# A nanobody against a BLUF domain, substitution by substitution

Our target was a BLUF domain-containing protein from an unclassified Roseibium.

Target sequence: MTSLVYASHANNIDERKISDILEKARANNAKLDVSGVLLFNSAYFLQCLEGSRESVNELYQKILNDDRHSAPLILDYRSISERDYSQWSMGYIGESVRFENEVLRFSNSRRFQPYQMAGDGARAFLKAVASSCA

Starting nanobody, numbered sequentially along the chain: QVQLQESGGGLVQAGGSLRLSCAASGNIYRINIMGWYRQAPGKERELVAGITSGGSTNYADSVKGRFTISRDNAKNTVYLQMNSLKPEDTAVYYCAVDATPKDYRDVILNYWGQGTQVTVSS

The two are predicted to dock like this:
Amino acid sequence: MTSLVYASHANNIDERKISDILEKARANNAKLDVSGVLLFNSAYFLQCLEGSRESVNELYQKILNDDRHSAPLILDYRSISERDYSQWSMGYIGESVRFENEVLRFSNSRRFQPYQMAGDGARAFLKAVASSCA
Amino acid sequence: QVQLQESGGGLVQAGGSLRLSCAASGNIYRINIMGWYRQAPGKERELVAGITSGGSTNYADSVKGRFTISRDNAKNTVYLQMNSLKPEDTAVYYCAVDATPKDYRDVILNYWGQGTQVTVSS
Repeated sequence: MTSLVYASHANNIDERKISDILEKARANNAKLDVSGVLLFNSAYFLQCLEGSRESVNELYQKILNDDRHSAPLILDYRSISERDYSQWSMGYIGESVRFENEVLRFSNSRRFQPYQMAGDGARAFLKAVASSCA
Repeated sequence: QVQLQESGGGLVQAGGSLRLSCAASGNIYRINIMGWYRQAPGKERELVAGITSGGSTNYADSVKGRFTISRDNAKNTVYLQMNSLKPEDTAVYYCAVDATPKDYRDVILNYWGQGTQVTVSS
């Protein structure tokens, strides 16, 4: 099993675009037995995808071609033996200031700057925030 | 958490009808989208039908005209009326719900039912 964490710049994102992203992601992920979580904050996306190597790679190719974001950067890509998000085809965590302390735990400041996070730090941040919502 | 209670599956002869229901309960501030997926043996899971809180519907081409999705927002329940059933409709049918929990209004989480078997014999 594979886990991929990546960040990207959101392009002109509004509530309707988020709904469209989630609808497509959940349908595609259900088809491929992929699980994960998508976080949007400060004009950035941070996402984790879990599944077979083939399915995760297939989904990431679609992500690279999606014009609703730009500059996608893989932060962490590893083999896993168990999923963190097995219950969700795609959990979504939207804009909030309530996890500034979690940002500080895993980065140099309370500003969410996912491109500046270590890959294991970004993964742990996303898990901590997602766990608090479940 | 959110719990999904599915019902209405079973064995039916071709040309027959079934009605699936799925009730959502638990820590819910808002339900955004409700729907049904299915998975036949050896096949990928596919969307069958979805319905938004405002009543907008979406159907797979293979079921248009035969299946009708509806929801009761007061009961947080989604229904799938399946008419003119074919052996090709044989699958496990899963309820799927996108919901916002009470304590975290900035999130949308998706939930799956356990699945209910629909078998259409010829």

Every structure, and every rise or fall in binding, came from computation and went untested by experiment.

## CDR3 around the target's Arg26, and the outlying loops

We began with I33T in the nanobody's CDR1 and K102S in its CDR3, and predicted affinity was essentially unchanged. Neither position made steady contact with the target, before or after. The starting design remained the running best.

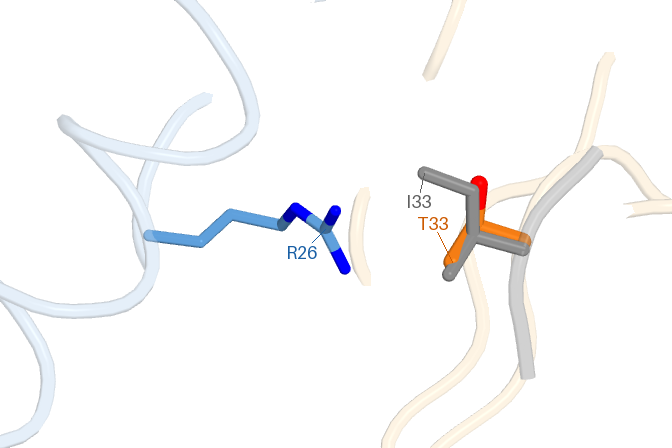
I33T near the target's Arg26, with the old side chain in gray, the new one in orange and the target in blue. These views use one predicted model apiece and draw its polar contacts as dashes; the discussion ignores those that don't recur across predictions.

Next came N110D in CDR3, which was predicted to stabilize the complex. Asn110 already lay against the target's Arg26, Trp88 and Ser89 and hydrogen-bonded to the backbone of Ser89 and Met90. Aspartate, nearly the same shape but negatively charged, kept all that and added a salt bridge to Arg26. It also gained a hydrogen bond to Ser89, while the binder's Trp112 lost its own. The new charge pairing probably explained the gain, and Asp110 entered the running best.

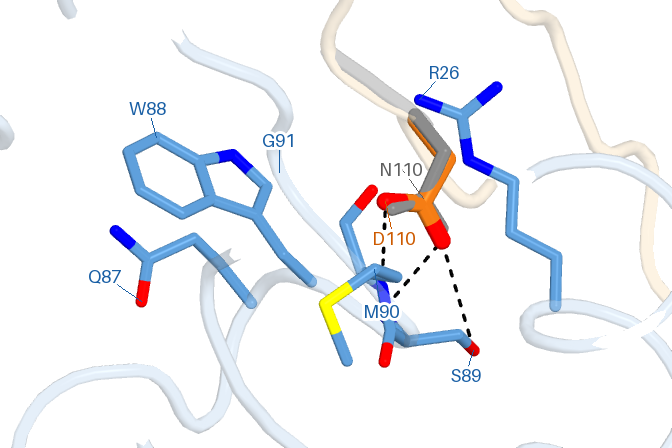
N110D among the target's Arg26, Trp88, Ser89 and Met90.

Pairing D98G in CDR3 with the reversal D110N gave a much lower predicted affinity. Both aspartates had formed salt bridges with the target's Arg26, and without them the nanobody could not be placed with confidence. This variant was simply the starting design with Gly98, which suggested that Arg26 needed an acidic partner nearby.

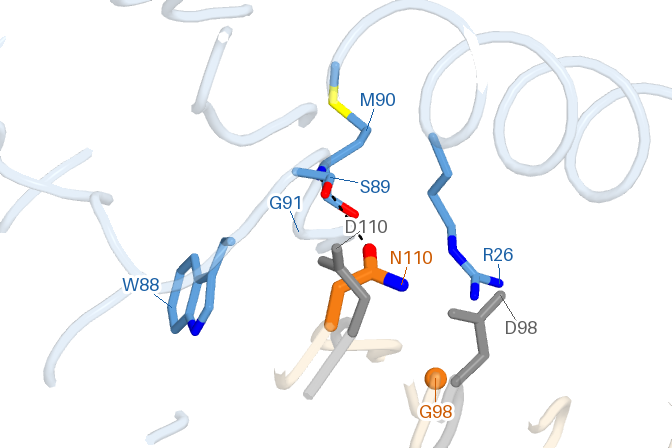
D98G and D110N with the target's Arg26, Trp88 and Ser89.

I33T then returned alongside S53R in CDR2, and predicted affinity was higher. Neither the old residues nor the new ones touched the target consistently, so the contacts did not explain this. The earlier neutral step containing I33T hinted at Arg53, but neither substitution was tested alone. Both joined the running best.

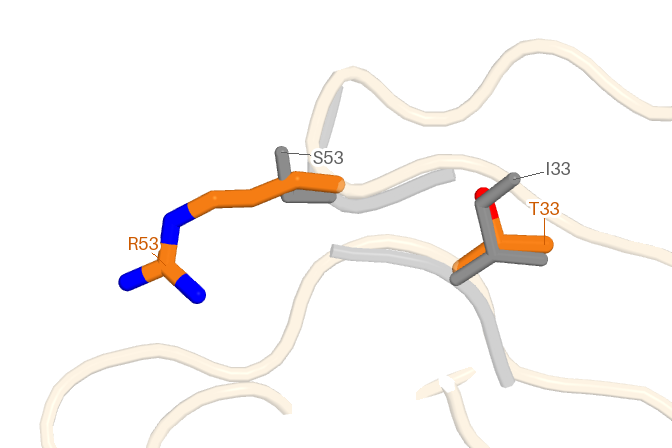
I33T and S53R, with no target residue close enough to be drawn.

D98W with D110N was predicted to destabilize the complex severely. Once again the salt bridges to the target's Arg26 were removed, and no reliable binding mode emerged. Tryptophan can stack against arginine, but here it apparently could not make up for the missing charges.

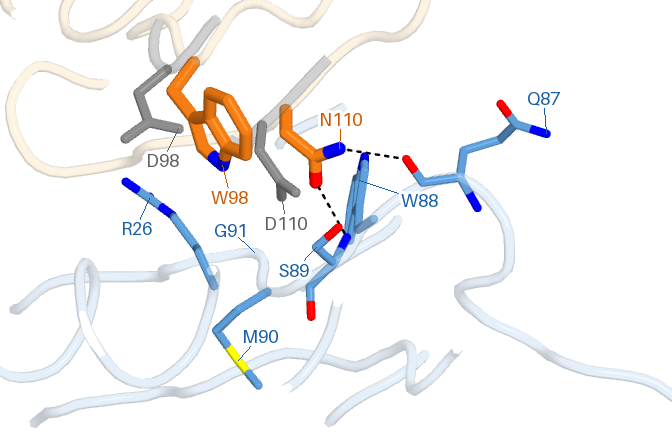
D98W and D110N beside the target's Arg26, Trp88 and Ser89.

## The middle of CDR3 and the target's Gly94 loop

Moving along CDR3, we came to R105H and D106N, for which predicted affinity was far lower. Arg105 had only grazed the target's Ser96, but Asp106 had paired backbone to backbone with Gly94 and hydrogen-bonded to the backbone of Glu95 and Ser96. In the variant the nanobody shifted: Asn106 met the target's Val97 and Val129, and His105 brushed Ser132. Framework residues Tyr37, Glu44 and Arg45 left the target's Ala30 and Lys31, although Tyr37 and Trp112 found Arg26. Losing the aspartate's hold on the loop seemed the likelier cause, but it was not isolated.

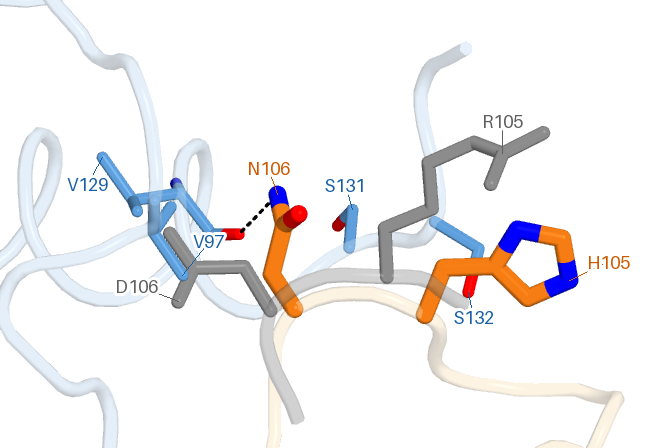
R105H and D106N with the target's Val97, Val129 and Ser132, the old binder laid onto the new pose.

A large predicted destabilization followed from the next pair, V107E and D110E. Val107 had rested on the target's Cys133, Asp110 had sat between Arg26 and the Ser89 loop, and the variant had no dependable pose. A charge at a nonpolar contact could have been responsible, as could an acid made longer by a methylene group.

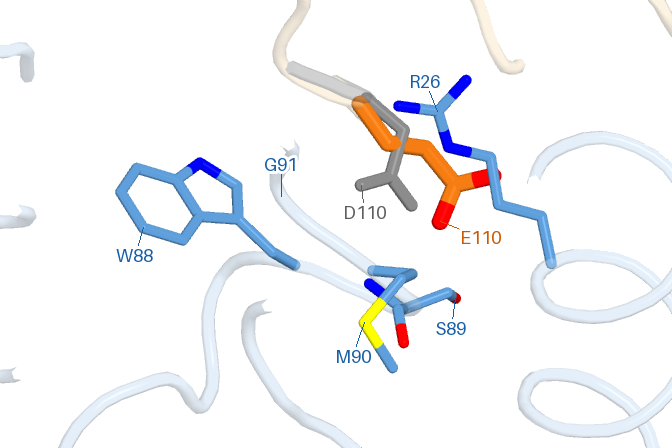
D110E laid onto the earlier design's pose, near the target's Arg26, Trp88 and Ser89.

## The flanks of CDR3, facing the target's Arg26 and Trp88

With R30S in CDR1 and D98G, predicted affinity was lower. Binder position 30 had no lasting target contact in either form. Gly98 gave up the salt bridge and hardly reached the target's Arg26, and the binder's Leu109 came away from Gly91. Unlike the earlier glycine variant, this one kept a defined pose, perhaps because Asp110 still paired with the arginine.

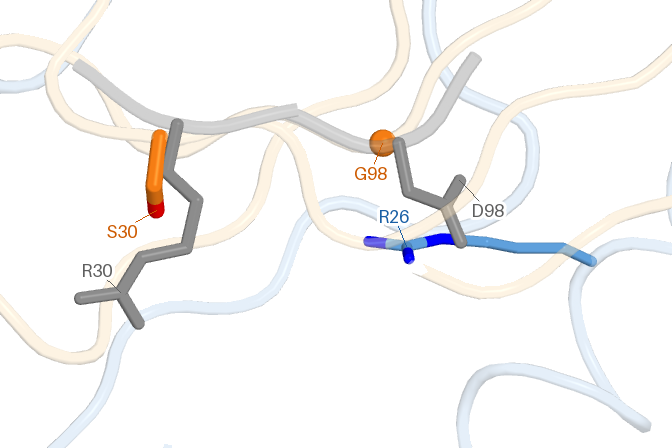
R30S and D98G, with the target's Arg26.

L109I, on its own, was predicted to destabilize the complex greatly. Leu109 had lain against the target's Trp88 and Gly91, whereas isoleucine reached only Trp88. These side chains are isomers, so why the difference? Isoleucine branches right beside the backbone, and I inferred that this shape fitted poorly against the target's strand, although the lost contact seemed small for so large an effect.

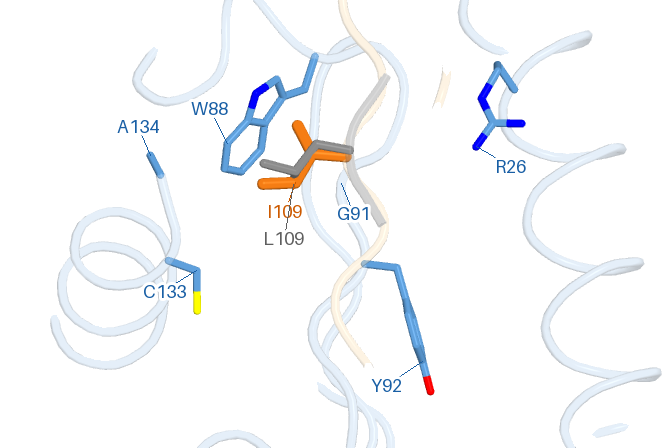
L109I with the target's Trp88, Gly91, Tyr92 and Cys133.

The following step, D98P, left predicted affinity much lower. The salt bridge from Asp98 to the target's Arg26 was gone, and no convincing complex was found even with Asp110 present. Since glycine had kept a pose in that setting, proline probably did additional harm by restricting the backbone at the base of CDR3 and removing its amide hydrogen.

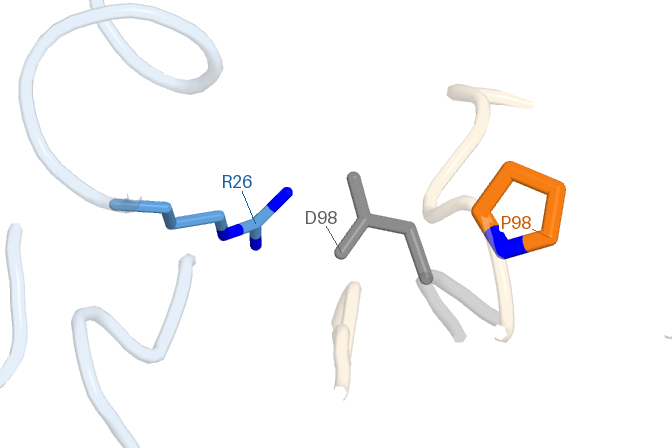
D98P next to the target's Arg26.

Y104V and D110V, both in CDR3, were together predicted to be strongly destabilizing. Tyr104 had leaned on the target's Cys133 and hydrogen-bonded to the backbone of Ser132, while Asp110 had linked Arg26 with Ser89 and Met90. Valine's side chain offered neither hydrogen bonds nor charge, and the variant's placement was too uncertain to show which loss mattered more.

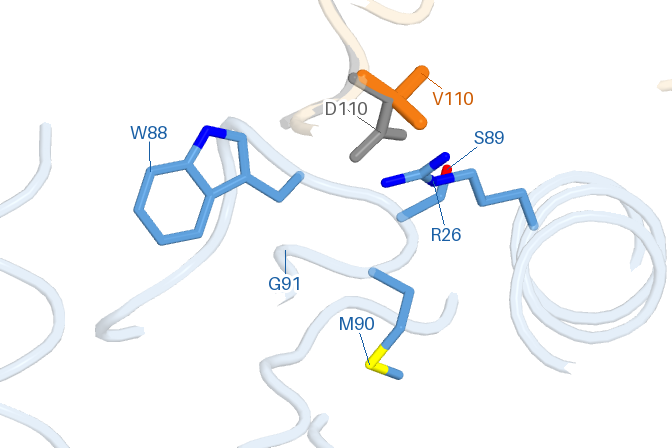
D110V laid onto the earlier design's pose, with the target's Arg26, Ser89 and Met90.

## Along the target's Tyr92 strand

For Y104N with I108V, predicted affinity came out lower. Ile108, also in CDR3, had nestled against the target's Leu22 and Tyr92, its backbone hydrogen-bonding to Tyr92 and Arg26. The shorter valine kept those bonds but no longer reached Leu22. Asn104 traded the tyrosine's contacts for a hydrogen bond to the target's Cys133 backbone, and the binder's Leu109 lost Gly91. Looser packing at either site could have accounted for the result.

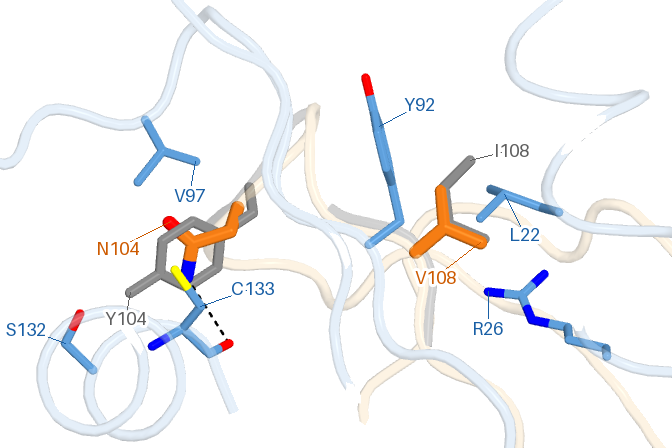
Y104N and I108V with the target's Leu22, Tyr92, Ser132 and Cys133.

I108L plus D110Q was predicted to destabilize the complex. Leu108 retained the backbone bonds but settled against the target's Arg26 instead of Leu22 and Tyr92. Neutral Gln110 still bonded to the backbone of Ser89 and Met90, but made no salt bridge. Elsewhere, the framework lost touch with the target's Ala30 and Asp98 stopped resting on Arg26, which new contacts with the target's Val97 and Ala134 apparently did not offset.

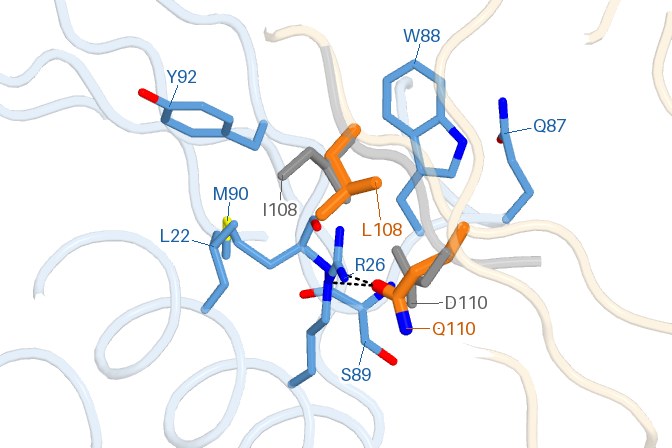
I108L and D110Q among the target's Leu22, Arg26, Trp88 and Tyr92.

When I108M was combined with D110N, predicted affinity was again lower. Methionine preserved the packing against the target's Leu22 and Tyr92, but its backbone lost the hydrogen bond to Arg26. Asn110 kept the hydrogen bonds without the salt bridge, and the binder's Glu44 parted from Lys31. Because this step undid a favorable substitution, methionine itself could not be judged.

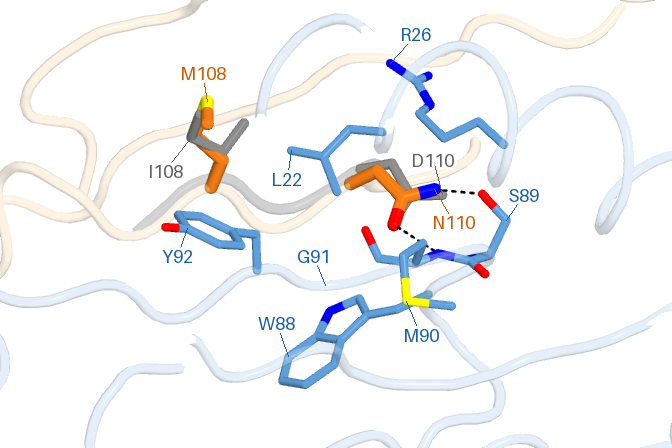
I108M and D110N with the target's Leu22, Arg26, Ser89 and Tyr92.

I108L appeared next with L109K, and predicted affinity fell steeply. The original pair had covered the target's Leu22, Tyr92, Trp88 and Gly91, whereas the variant found no trustworthy position. Leu108 had been compatible with a pose before, so suspicion fell on putting a charged lysine against a largely nonpolar surface.

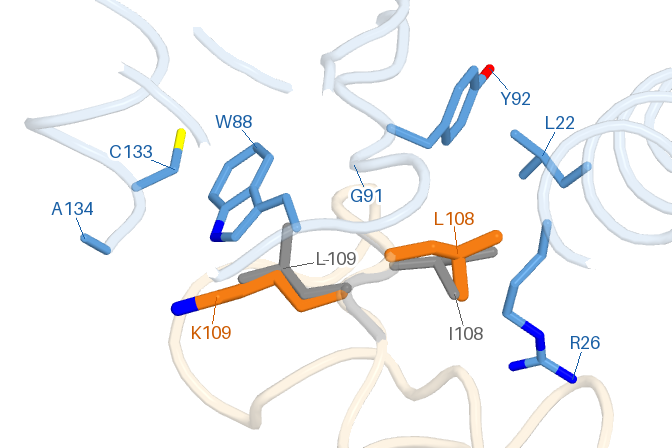
I108L and L109K facing the target's Leu22, Trp88, Gly91 and Tyr92.

## CDR2 and the base of CDR3

T52S in CDR2, together with D98S, was predicted to stabilize the complex. Binder position 52 had no steady target contact either way, and Ser98 only skimmed the target's Arg26, giving up the salt bridge. The contacts therefore offered no explanation, but they showed that this bridge was dispensable in a design with Asp110. Perhaps a small polar residue supported the loop better than glycine, proline or tryptophan, or perhaps Ser52 supplied the gain. Both substitutions were carried into the running best.

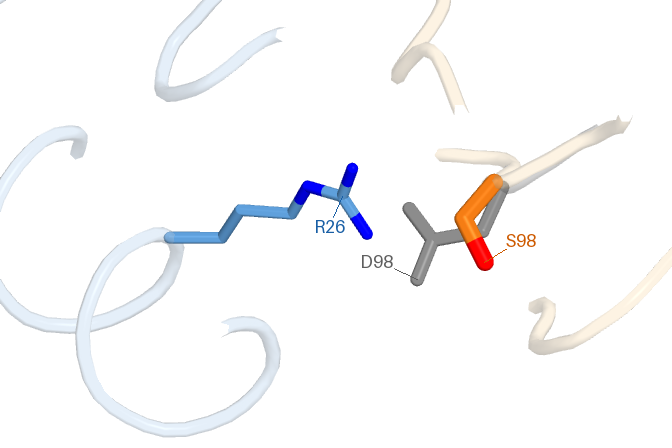
D98S beside the target's Arg26.

## Beside the target's Cys133

R105Q with V107S made predicted affinity much lower. Arg105 had made only glancing contact with the target's Ser96, while Val107 had sat against Cys133, and the variant could not be reliably positioned. As with glutamate earlier, a polar residue at 107 may have spoiled a nonpolar contact, although neither was tested alone.

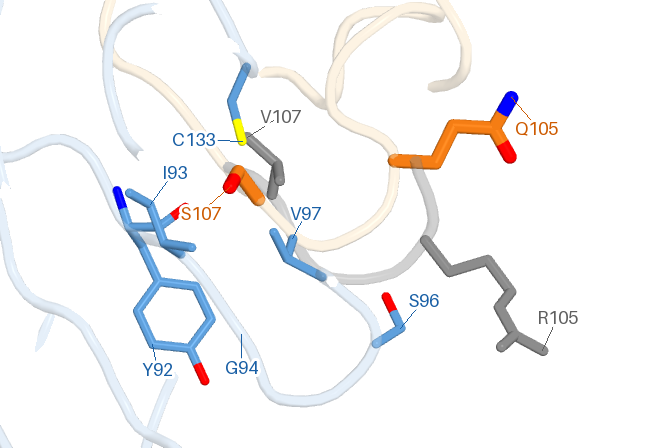
R105Q and V107S laid onto the earlier design's pose, near the target's Ile93, Ser96 and Cys133.

V107Y alone was predicted to destabilize the complex sharply. Tyrosine kept valine's contact with the target's Cys133, reached Ile93 and Val97, and hydrogen-bonded to Ser132 and the backbone of Val129. Yet the nanobody shifted as it did so. The ring was probably too large for the space, gaining local contacts at the expense of the overall fit.

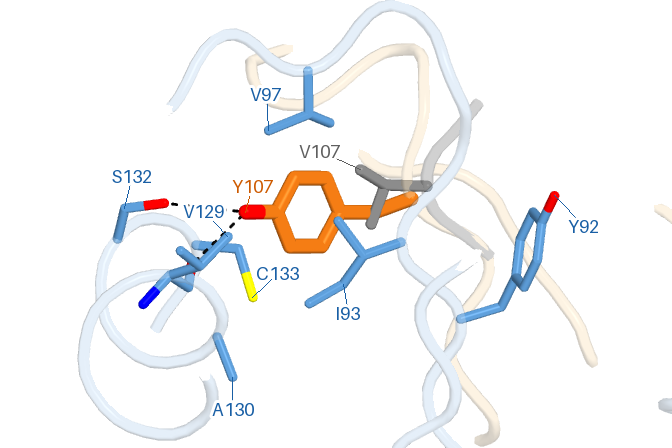
V107Y among the target's Ile93, Val97, Val129, Ser132 and Cys133.

## The interface as a whole

The best design overall carried I33T, T52S, S53R, D98S and N110D. Its predicted affinity was far higher than that of the starting nanobody, and its interface was modelled with moderate confidence.

Final sequence: QVQLQESGGGLVQAGGSLRLSCAASGNIYRINTMGWYRQAPGKERELVAGISRGGSTNYADSVKGRFTISRDNAKNTVYLQMNSLKPEDTAVYYCAVSATPKDYRDVILDYWGQGTQVTVSS

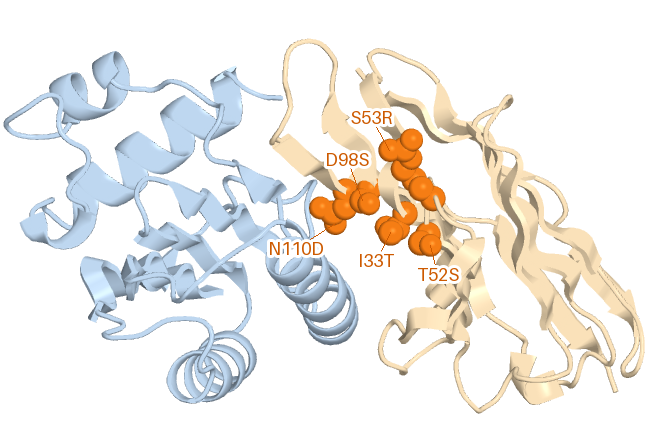
The whole final complex, with the target in pale blue, the binder in pale orange and the side chains that differ from the start as orange spheres.

So what did this target want from a binder? The predictions favored a CDR3 that ran along the target's Tyr92 strand, with binder positions 106 to 110 carrying most of the interface. The clearest preference was for aspartate at 110, a short acid able to pair with the target's Arg26 while bonding to the Ser89 loop. Beside it, they favored nonpolar side chains of particular shapes: leucine at 109 against Trp88 and Gly91, and compact valine at 107 against Cys133.

On the weaker evidence of paired substitutions, they also favored keeping Ile108 against the target's Leu22 and Tyr92, Asp106 on the Gly94 loop, and Tyr104 near Ser132. Position 98 accepted serine when Asp110 and Ser52 were present. The framework's Tyr37, Glu44, Arg45 and Trp112 lay against the target's helix around Ala30, but were never varied.

The predictions argued against leaving the target's Arg26 without an acidic partner, against proline or glycine at binder position 98, and against bulk at 107. Polar or charged residues at 107 and 109 also looked unfavorable, and at 109 even exchanging leucine for isoleucine carried a large predicted cost.